Mutating a two-helix minibinder against an Acinetobacter DUF4105 protein

A loop tyrosine on the target, a DUF4105 domain-containing protein from Acinetobacter, hydrogen-bonds directly to the backbone of a 64-residue minibinder. Around it lie charged loops and helices bearing leucines and methionines. All structures and outcomes here come from computation, and no affinity has been measured.

Target sequence, possibly one domain of the protein: MSKTIRTVPFESDPQYQVPIGLYQISLLIGSSYGDGEHESPYGHTAVAIFTENKDVPVIVYDFGRYGKTYSEELGLGITLNGASSPRGEGILRLWWSFSRYIQGENACGYGTSKTRTTYEYIYYVQPQSVLNIMNFFKKLTDQGIRLNTSDIRTTYKLVDPYFALGPNCTTLSLNAMNVGLRNFTKNSSKYIDSTKVLGRMLSTAMKAKYQEPNYLYLPDNLKDYLESQDVAIKVNVKKFYHSKNQPKLPSERMRR

Starting binder: SAEKRRKLRILRGLYRDFKAEFKELIILIRRTGSPAKRRKYIKTLRQVRLMMILARMQMRKVAA

The predicted pose of the binder on its target:
């Protein structure tokens, strides 16, 4: 089953010194990007697992609205401004290269006044934590439908749909981290409860529709929480060194 | 302030997304031949309209 998976060289993936007997997990937060009517306001969250396997040195997991939009989900086959629809098929992506993930995400907003910046929060964990997180994602992909496999990434349509304020990239990533790290979100409520942004009335209306209070997490609020914690190693991920003349990776962005 | 701008950015994004869903639901209501689906779409349309109203109210509150 893994014979179709390979590392795609673009730039050297980062070399990390990991304490003997531990593994690195990175929680990745991408900023909002763009300006004016082309603004993408929410940000993005992903989980990277670094391994000792030279054939699969890293897997970056992210979840997003990368499939059919609300109208296609309802069976009419009409796509009405896909990137602007708050709902759609929930697509889990497994990226086989950290550098390719960063290039794809940090290219967002190219040509505007604001491009995406990625912030990395590093945790050194026991092997069982890695297994628990990978099993969490495996359970989702086992129940889902594999859509595409390439040397850059594999994509799955999950049973659960995507919605911009939840279930979204942040809520799925937090669920994964909670499975791997005990009490990961214990003191997070004042930072990642979106009622301060949405107000109580809108927040209540949205929570009633989804019936899951923790699904209102936003990437920017998660970043604020992580910045308040002193246990994570914090790194601003260097730009992928894109040139303004280099083309973006269009296949990775066409489903937005 | 930077915080106010961030809140307004998120609320504008939500309003835009709900407006797109509203327009989509109008099309679905007109095109479906299923009375059961039409009733579900109308219920959803009312929920989306409420969220648009609440989002505008919150934007005014944040901007003040």
């Amino acid at each position: 089953m893994s014979k179709t998976i390979r590392t795609v060289p673009f730039e050297s993936d980062p070399q990390y010194q990991v304490p003997i007997g531990l593994y690195q997990i990175s929680l990745l937060i991408g900023s909002s990007y763009g300006d004016g009517e082309h603004e993408s306001p929410y940000g993005h969250t992903a989980v990277a697992i670094f391994t000792e396997n030279k054939d699969v040195p890293v897997i970056v997991y992210d979840f997003g609205r990368y499939g059919k939009t609300y109208s296609e989900e309802l069976g009419l086959g009409i796509t009405l401004n896909g990137a602007s629809s708050p709902r759609g098929e929930g697509i889990l992506r497994l990226w086989w290269s950290f550098s390719r993930y960063i290039q794809g995400e940090n290219a967002c907003g190219y040509g505007t006044s604001k491009t995406r910046t990625t912030y990395e929060y590093i945790y050194y964990v026991q092997p069982q934590s890695v297994l628990n997180i990978m099993n969490f994602f495996k359970k989702l992909t086992d129940q889902g439908i594999r859509l595409n496999t390439s040397d850059i990434r594999t994509t799955y349509k999950l049973v659960d749909p995507y919605f911009a304020l939840g279930p979204n990239c942040t809520t799925l990533s937090l669920n994964a981290m909670n499975v791997g790290l005990r009490n990961f979100t214990k003191n997070s409520s004042k930072y990642i409860d979106s009622t301060k942004v949405l107000g109580r009335m809108l927040s209540t209306a949205m929570k009633a529709k989804y019936q899951e209070p923790n699904y209102l997490y936003l990437p920017d609020n998660l970043k604020d929480y992580l910045e308040s914690q002193d246990v994570a190693i914090k790194v601003n991920v260097k730009k992928f060194y894109h040139s303004k003349n280099q083309p973006k990776l269009p296949s990775e962005r066409m489903r937005r | 302030s930077a915080e106010k701008r961030r809140k307004l950015r998120i609320l504008r994004g939500l309003y835009r997304d709900f407006k797109a869903e509203f327009k989509e639901l109008i099309i679905l209501i007109r095109r479906t031949g299923s009375p059961a689906k039409r009733r579900k779409y109308i219920k959803t349309l009312r929920q989306v309209r409420l969220m648009m109203i609440l989002a505008r109210m919150q934007m005014r509150k944040v901007a003040a």

The first mutant changes Arg9 to Gln in helix 1 and Leu54 to Val in helix 2, and it underperforms the starting design in silico. Gln9 still hydrogen-bonds to target Ser32 but loses the salt bridge to Asp220. Val54 stays against target Met201 and Leu202, while binder Met51 loses touch with that leucine. Either loss could matter, and the start remains the running best.

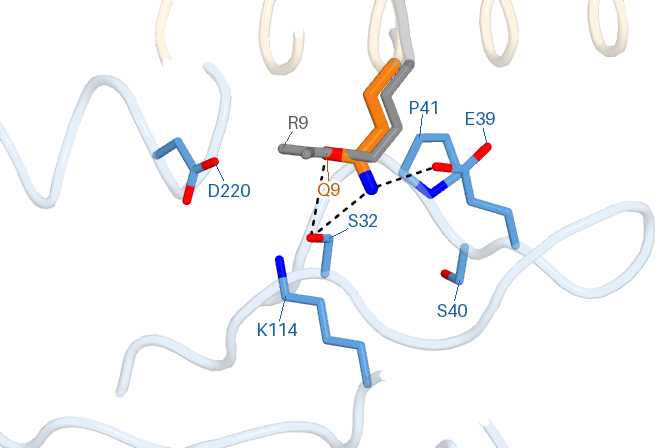
Arg9 to Gln, with the old side chain gray, the new one orange, and target residues including Ser32, Glu39 and Asp220 blue. Dashes in these pictures mark polar contacts in a single prediction; the text goes by what most predictions agree on, which may be fewer bonds.

With Leu28 to Gly and Gln58 to Leu, predicted affinity decreases. Position 58 rests on target Leu198 either way, but glycine gives up the packing against target Tyr70 and Leu74. Glycine also tends to destabilize helices, making it the likelier cause.

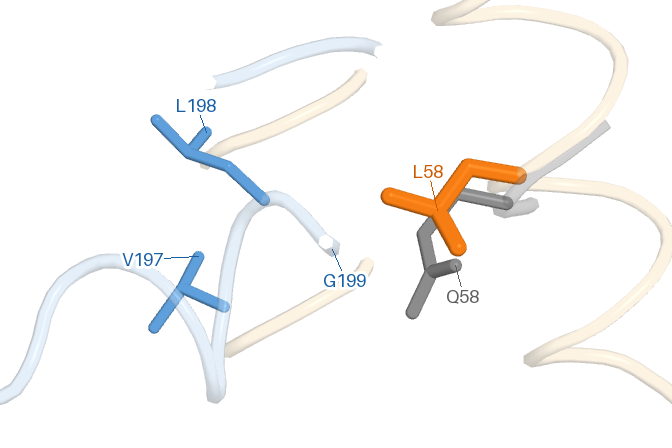
Gln58 to Leu beside target Val197, Leu198 and Gly199.

Leu14 to Phe with Tyr41 to Phe is predicted to be neutral and is not kept. Phe14 retains the backbone hydrogen bond to target Tyr42 but trades packing on that ring for Leu198, Met206 and Leu216. This hydrophobic patch apparently has room for a larger side chain. Binder position 41 makes no lasting contact in either form.

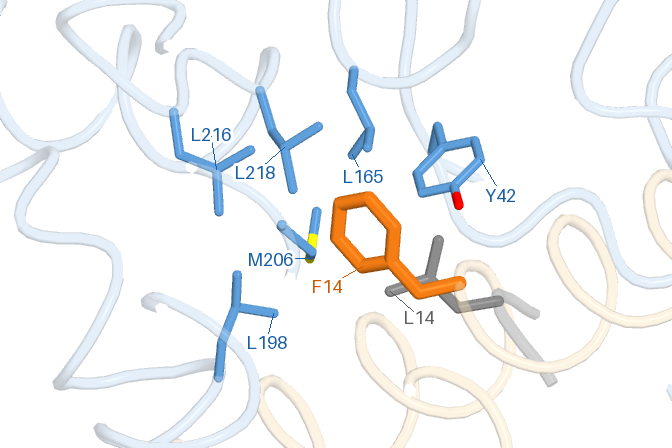
Leu14 to Phe among target Tyr42, Leu165, Leu198, Met206 and Leu216.

Leu11 to Tyr with Met51 to Phe is far inferior by the score. Originally Leu11 lies against target Leu198, and Met51 against target Leu202, Met206 and Lys209. Rigid rings may fit poorly where these flexible chains sit, but the mutant cannot be placed reliably, so its contacts are unknown.

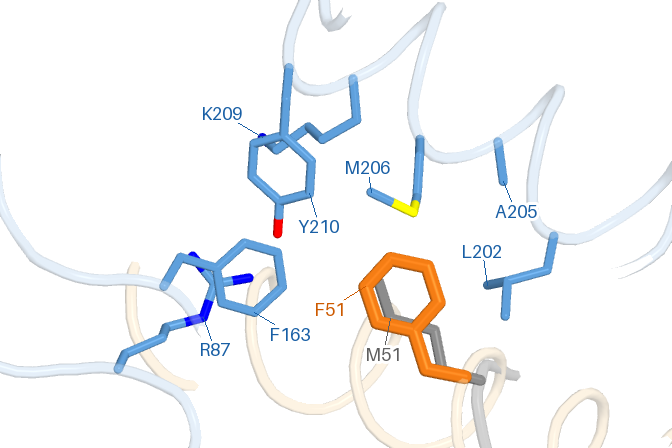
Met51 to Phe near target Leu202, Met206 and Lys209.

Changing Leu11 to Gln and Arg31 to Phe sharply decreases predicted affinity and leaves the binding geometry uncertain. Arg31 has no stable partner in the running best, so suspicion falls on putting a polar amide against target Leu198. Both replacements of Leu11 fare badly, although neither is tested alone.

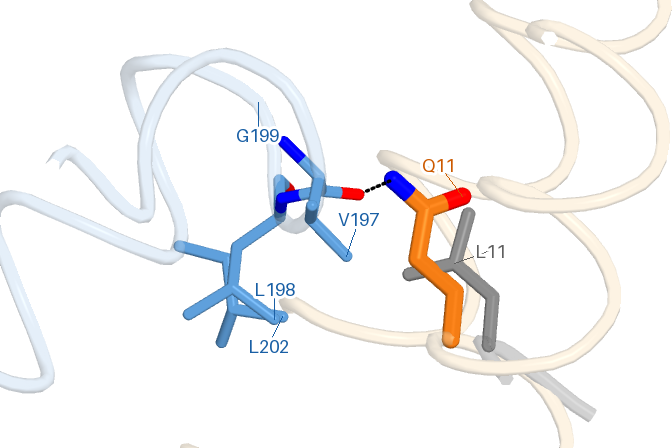
Leu11 to Gln beside target Val197, Leu198 and Leu202.

Asp17 to Glu with Arg31 to Gln scores about level with the running best, which stays in place. The longer acid exchanges a hydrogen bond to target Tyr42 for a salt bridge to Arg65, still resting on Pro86. Gln31 only grazes target Leu76. The polar contacts gained and lost may roughly cancel.

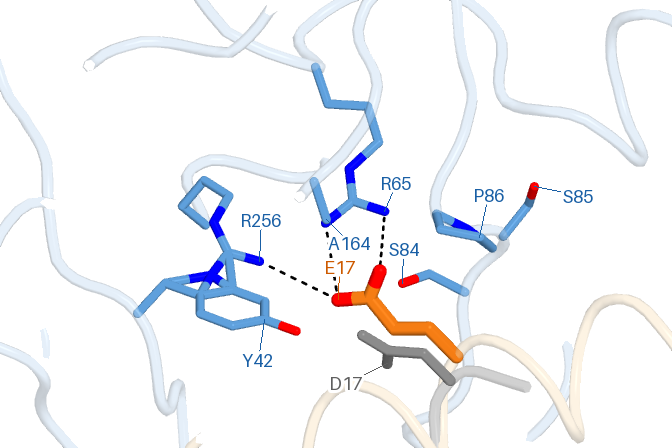
Asp17 to Glu with target Tyr42, Arg65 and Pro86.

Arg12 to Ala with Ala55 to Met is predicted to be deleterious. Ala12 cannot keep the salt bridge to target Glu39, and nearby binder Arg9 lets go of target Ser32. Met55 settles onto target Leu202, which alanine scarcely reaches, but binder Met51 loses that same contact. The new packing may simply displace the old.

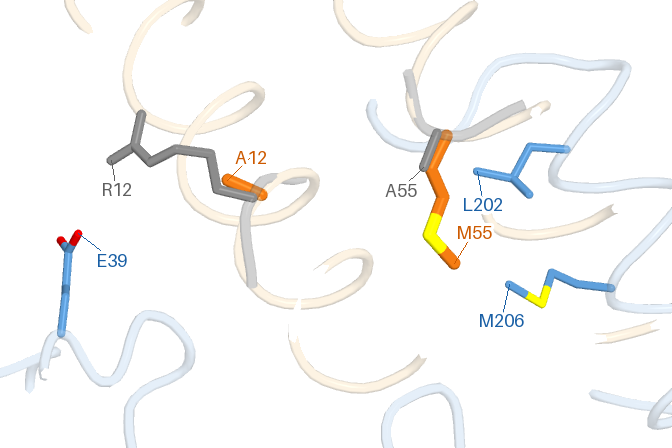
Ala55 to Met and Arg12 to Ala with target Glu39, Leu202 and Met206.

The mutant carrying Glu21 to Pro and Leu28 to Phe greatly underperforms in silico, and no dependable complex emerges. Glu21 only brushes target Pro86, but proline lacks the amide hydrogen a helix needs and may distort helix 1. A ring replacing Leu28 could also crowd target Tyr70 and Leu74.

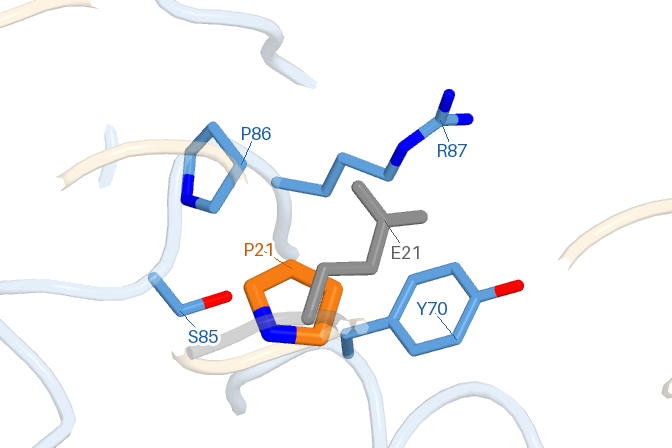
Glu21 to Pro, laid onto the earlier design's pose, near target Tyr70, Ser85 and Pro86.

Ile10 to Lys, on its own, is predicted to be strongly deleterious. Isoleucine nestles against target Val197 and Leu218, whereas the lysine mutant finds no convincing placement. Burying a charge against these nonpolar side chains probably strips it of water with nothing in return.

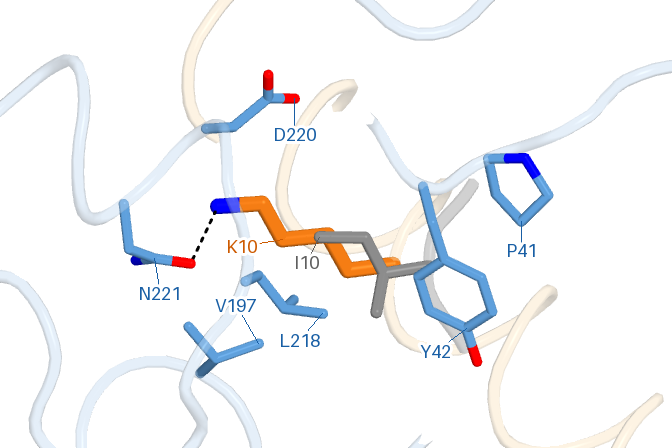
Ile10 to Lys among target Tyr42, Val197 and Leu218.

Predicted affinity decreases steeply with Leu14 to Arg and Leu54 to Tyr. Leu14 normally covers target Tyr42 and Leu165, and Leu54 meets target Met201 and Leu202. Charge in the first patch or bulk in the second could be responsible, but the model is too uncertain to show new contacts.

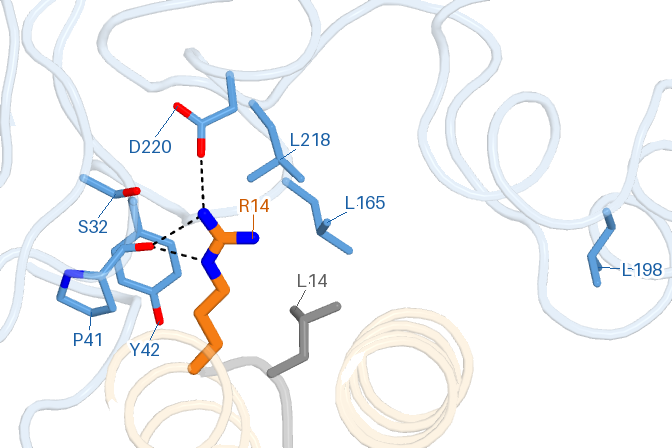
Leu14 to Arg near target Tyr42, Leu165 and Leu218.

Gln58 to Arg outperforms the starting design in silico and becomes the running best. Near the end of helix 2, arginine keeps the contact with target Leu198, adds Gly199, and hydrogen-bonds to the backbone of Lys196 and Val197. Its length and several hydrogen-bond donors plausibly let it engage carbonyls that glutamine misses.

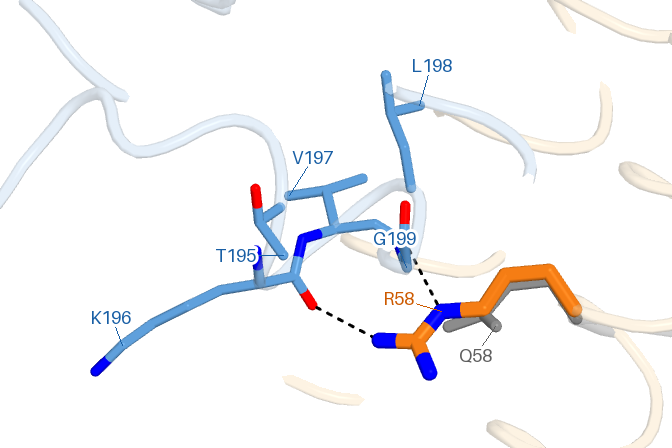
Gln58 to Arg alongside target Lys196, Val197, Leu198 and Gly199.

On this background, Met51 to Glu with Arg58 to Tyr is far inferior by the score. Glu51 forms salt bridges to target Arg87 and Lys209 but gives up methionine's packing on Ala205, Lys209 and Tyr210. Tyr58 loses the hydrogen bonds to the target backbone, and binder Glu21 loses its bond to target Tyr210. The new salt bridges apparently cannot repay these losses.

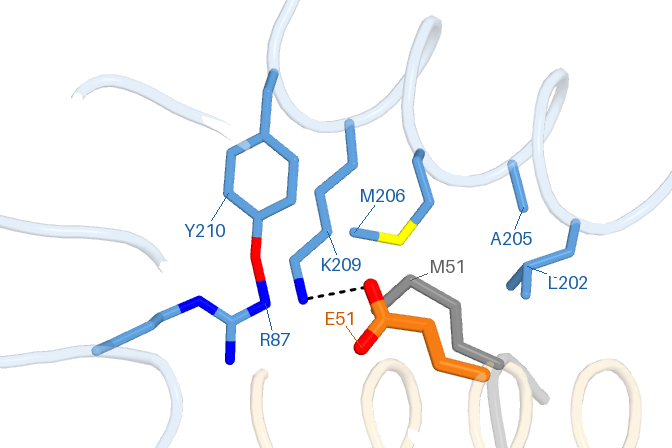
Met51 to Glu among target Arg87, Leu202, Met206 and Lys209.

Glu24 to Lys with Ala55 to Glu underperforms by a wide margin in silico, without a trustworthy bound arrangement. In the running best, Glu24 leans on target Tyr70 and Ala55 lies at the edge of target Leu202. Reversing one charge or placing another beside a leucine could each hurt, and the contacts do not settle which.

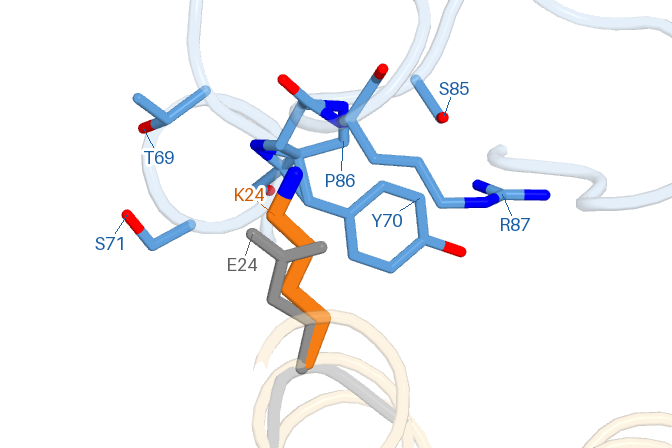
Glu24 to Lys, laid onto the earlier design's pose, near target Tyr70, Ser71 and Arg87.

Lys37 to Ala with Arg58 to Trp decreases predicted affinity. Position 37 has no consistent contact before or after. Trp58 preserves packing on target Leu198 and Gly199 and the bond to the Val197 backbone, but loses the bond to Lys196. This suggests that arginine offers more than bulk here.

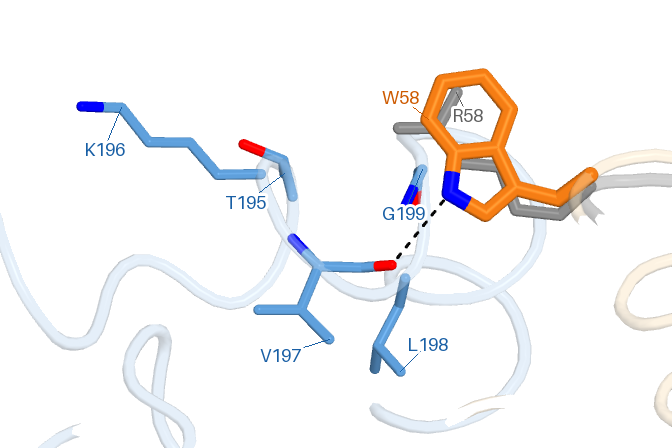
Arg58 to Trp beside target Lys196, Val197 and Leu198.

Phe18 to Leu with Ala20 to Val is superior by the score, and both mutations enter the running best. Val20 reaches target loop residues Ser84 and Ser85, where alanine has no steady hold. Leu18 gives up target Met206 and only skims Tyr210, while binder Leu14 picks up Met206. Binder Lys23 also meets target Leu80, and binder Arg31 bonds to the backbone of target Leu74. Valine looks the likelier contributor, though it is not isolated.

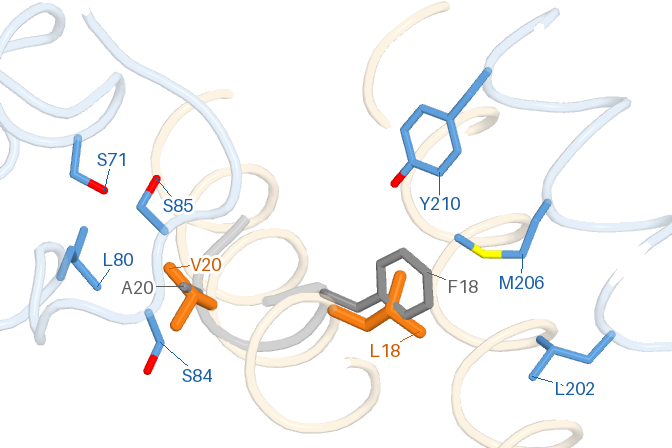
Ala20 to Val and Phe18 to Leu with target Ser84, Ser85, Met206 and Tyr210.

Leu18 to Phe with Thr44 to Glu is predicted to be beneficial, and both are carried forward. The restored ring lies against target Met206 and Tyr210, as binder Leu14 releases that methionine. Where threonine merely touches target Lys209, Glu44 forms a salt bridge. Fuller packing, charge pairing or both could explain the gain.

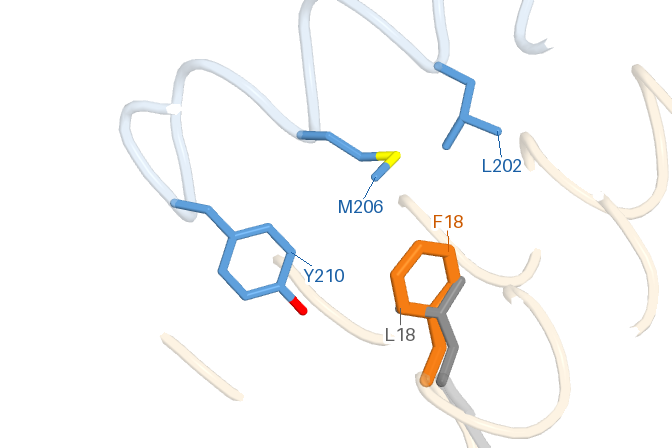
Leu18 to Phe beside target Leu202, Met206 and Tyr210.

This mutant is the overall best and far outperforms the start in silico. It carries Ala20 to Val, Thr44 to Glu and Gln58 to Arg: SAEKRRKLRILRGLYRDFKVEFKELIILIRRTGSPAKRRKYIKELRQVRLMMILARMRMRKVAA

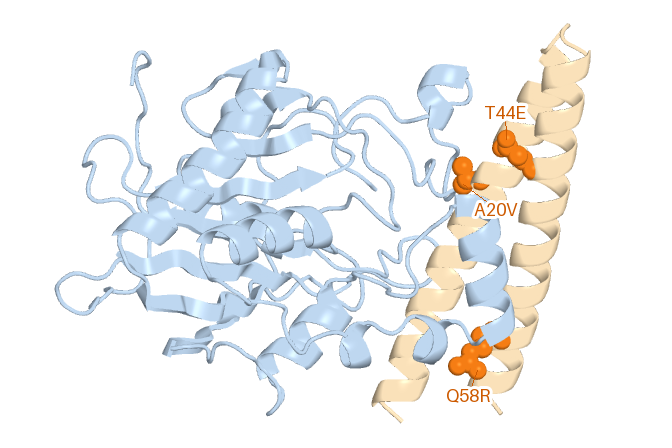
The final complex, with the target pale blue, the binder pale orange, and side chains that differ from the start as orange spheres.

The predictions favor a binder with a hydrophobic face made of Ile10, Leu11, Leu14, Phe18 and Leu28 on helix 1, and Met51 and Leu54 on helix 2. Around it, they favor arginines at 6, 9 and 12 facing target Asp224, Asp220 and Glu39, an acid at 17, a small branched side chain at 20, and glutamate at 44 facing target Lys209. Position 58 prefers arginine, which can reach and hydrogen-bond to the target backbone.

The evidence is cleanest for choosing Arg58 and avoiding lysine at 10, since those mutations are made alone. Paired mutations suggest also avoiding charge or polarity on the hydrophobic face, rings at 11, 51 and 54, charge reversal at 24, and new prolines or glycines within helix 1.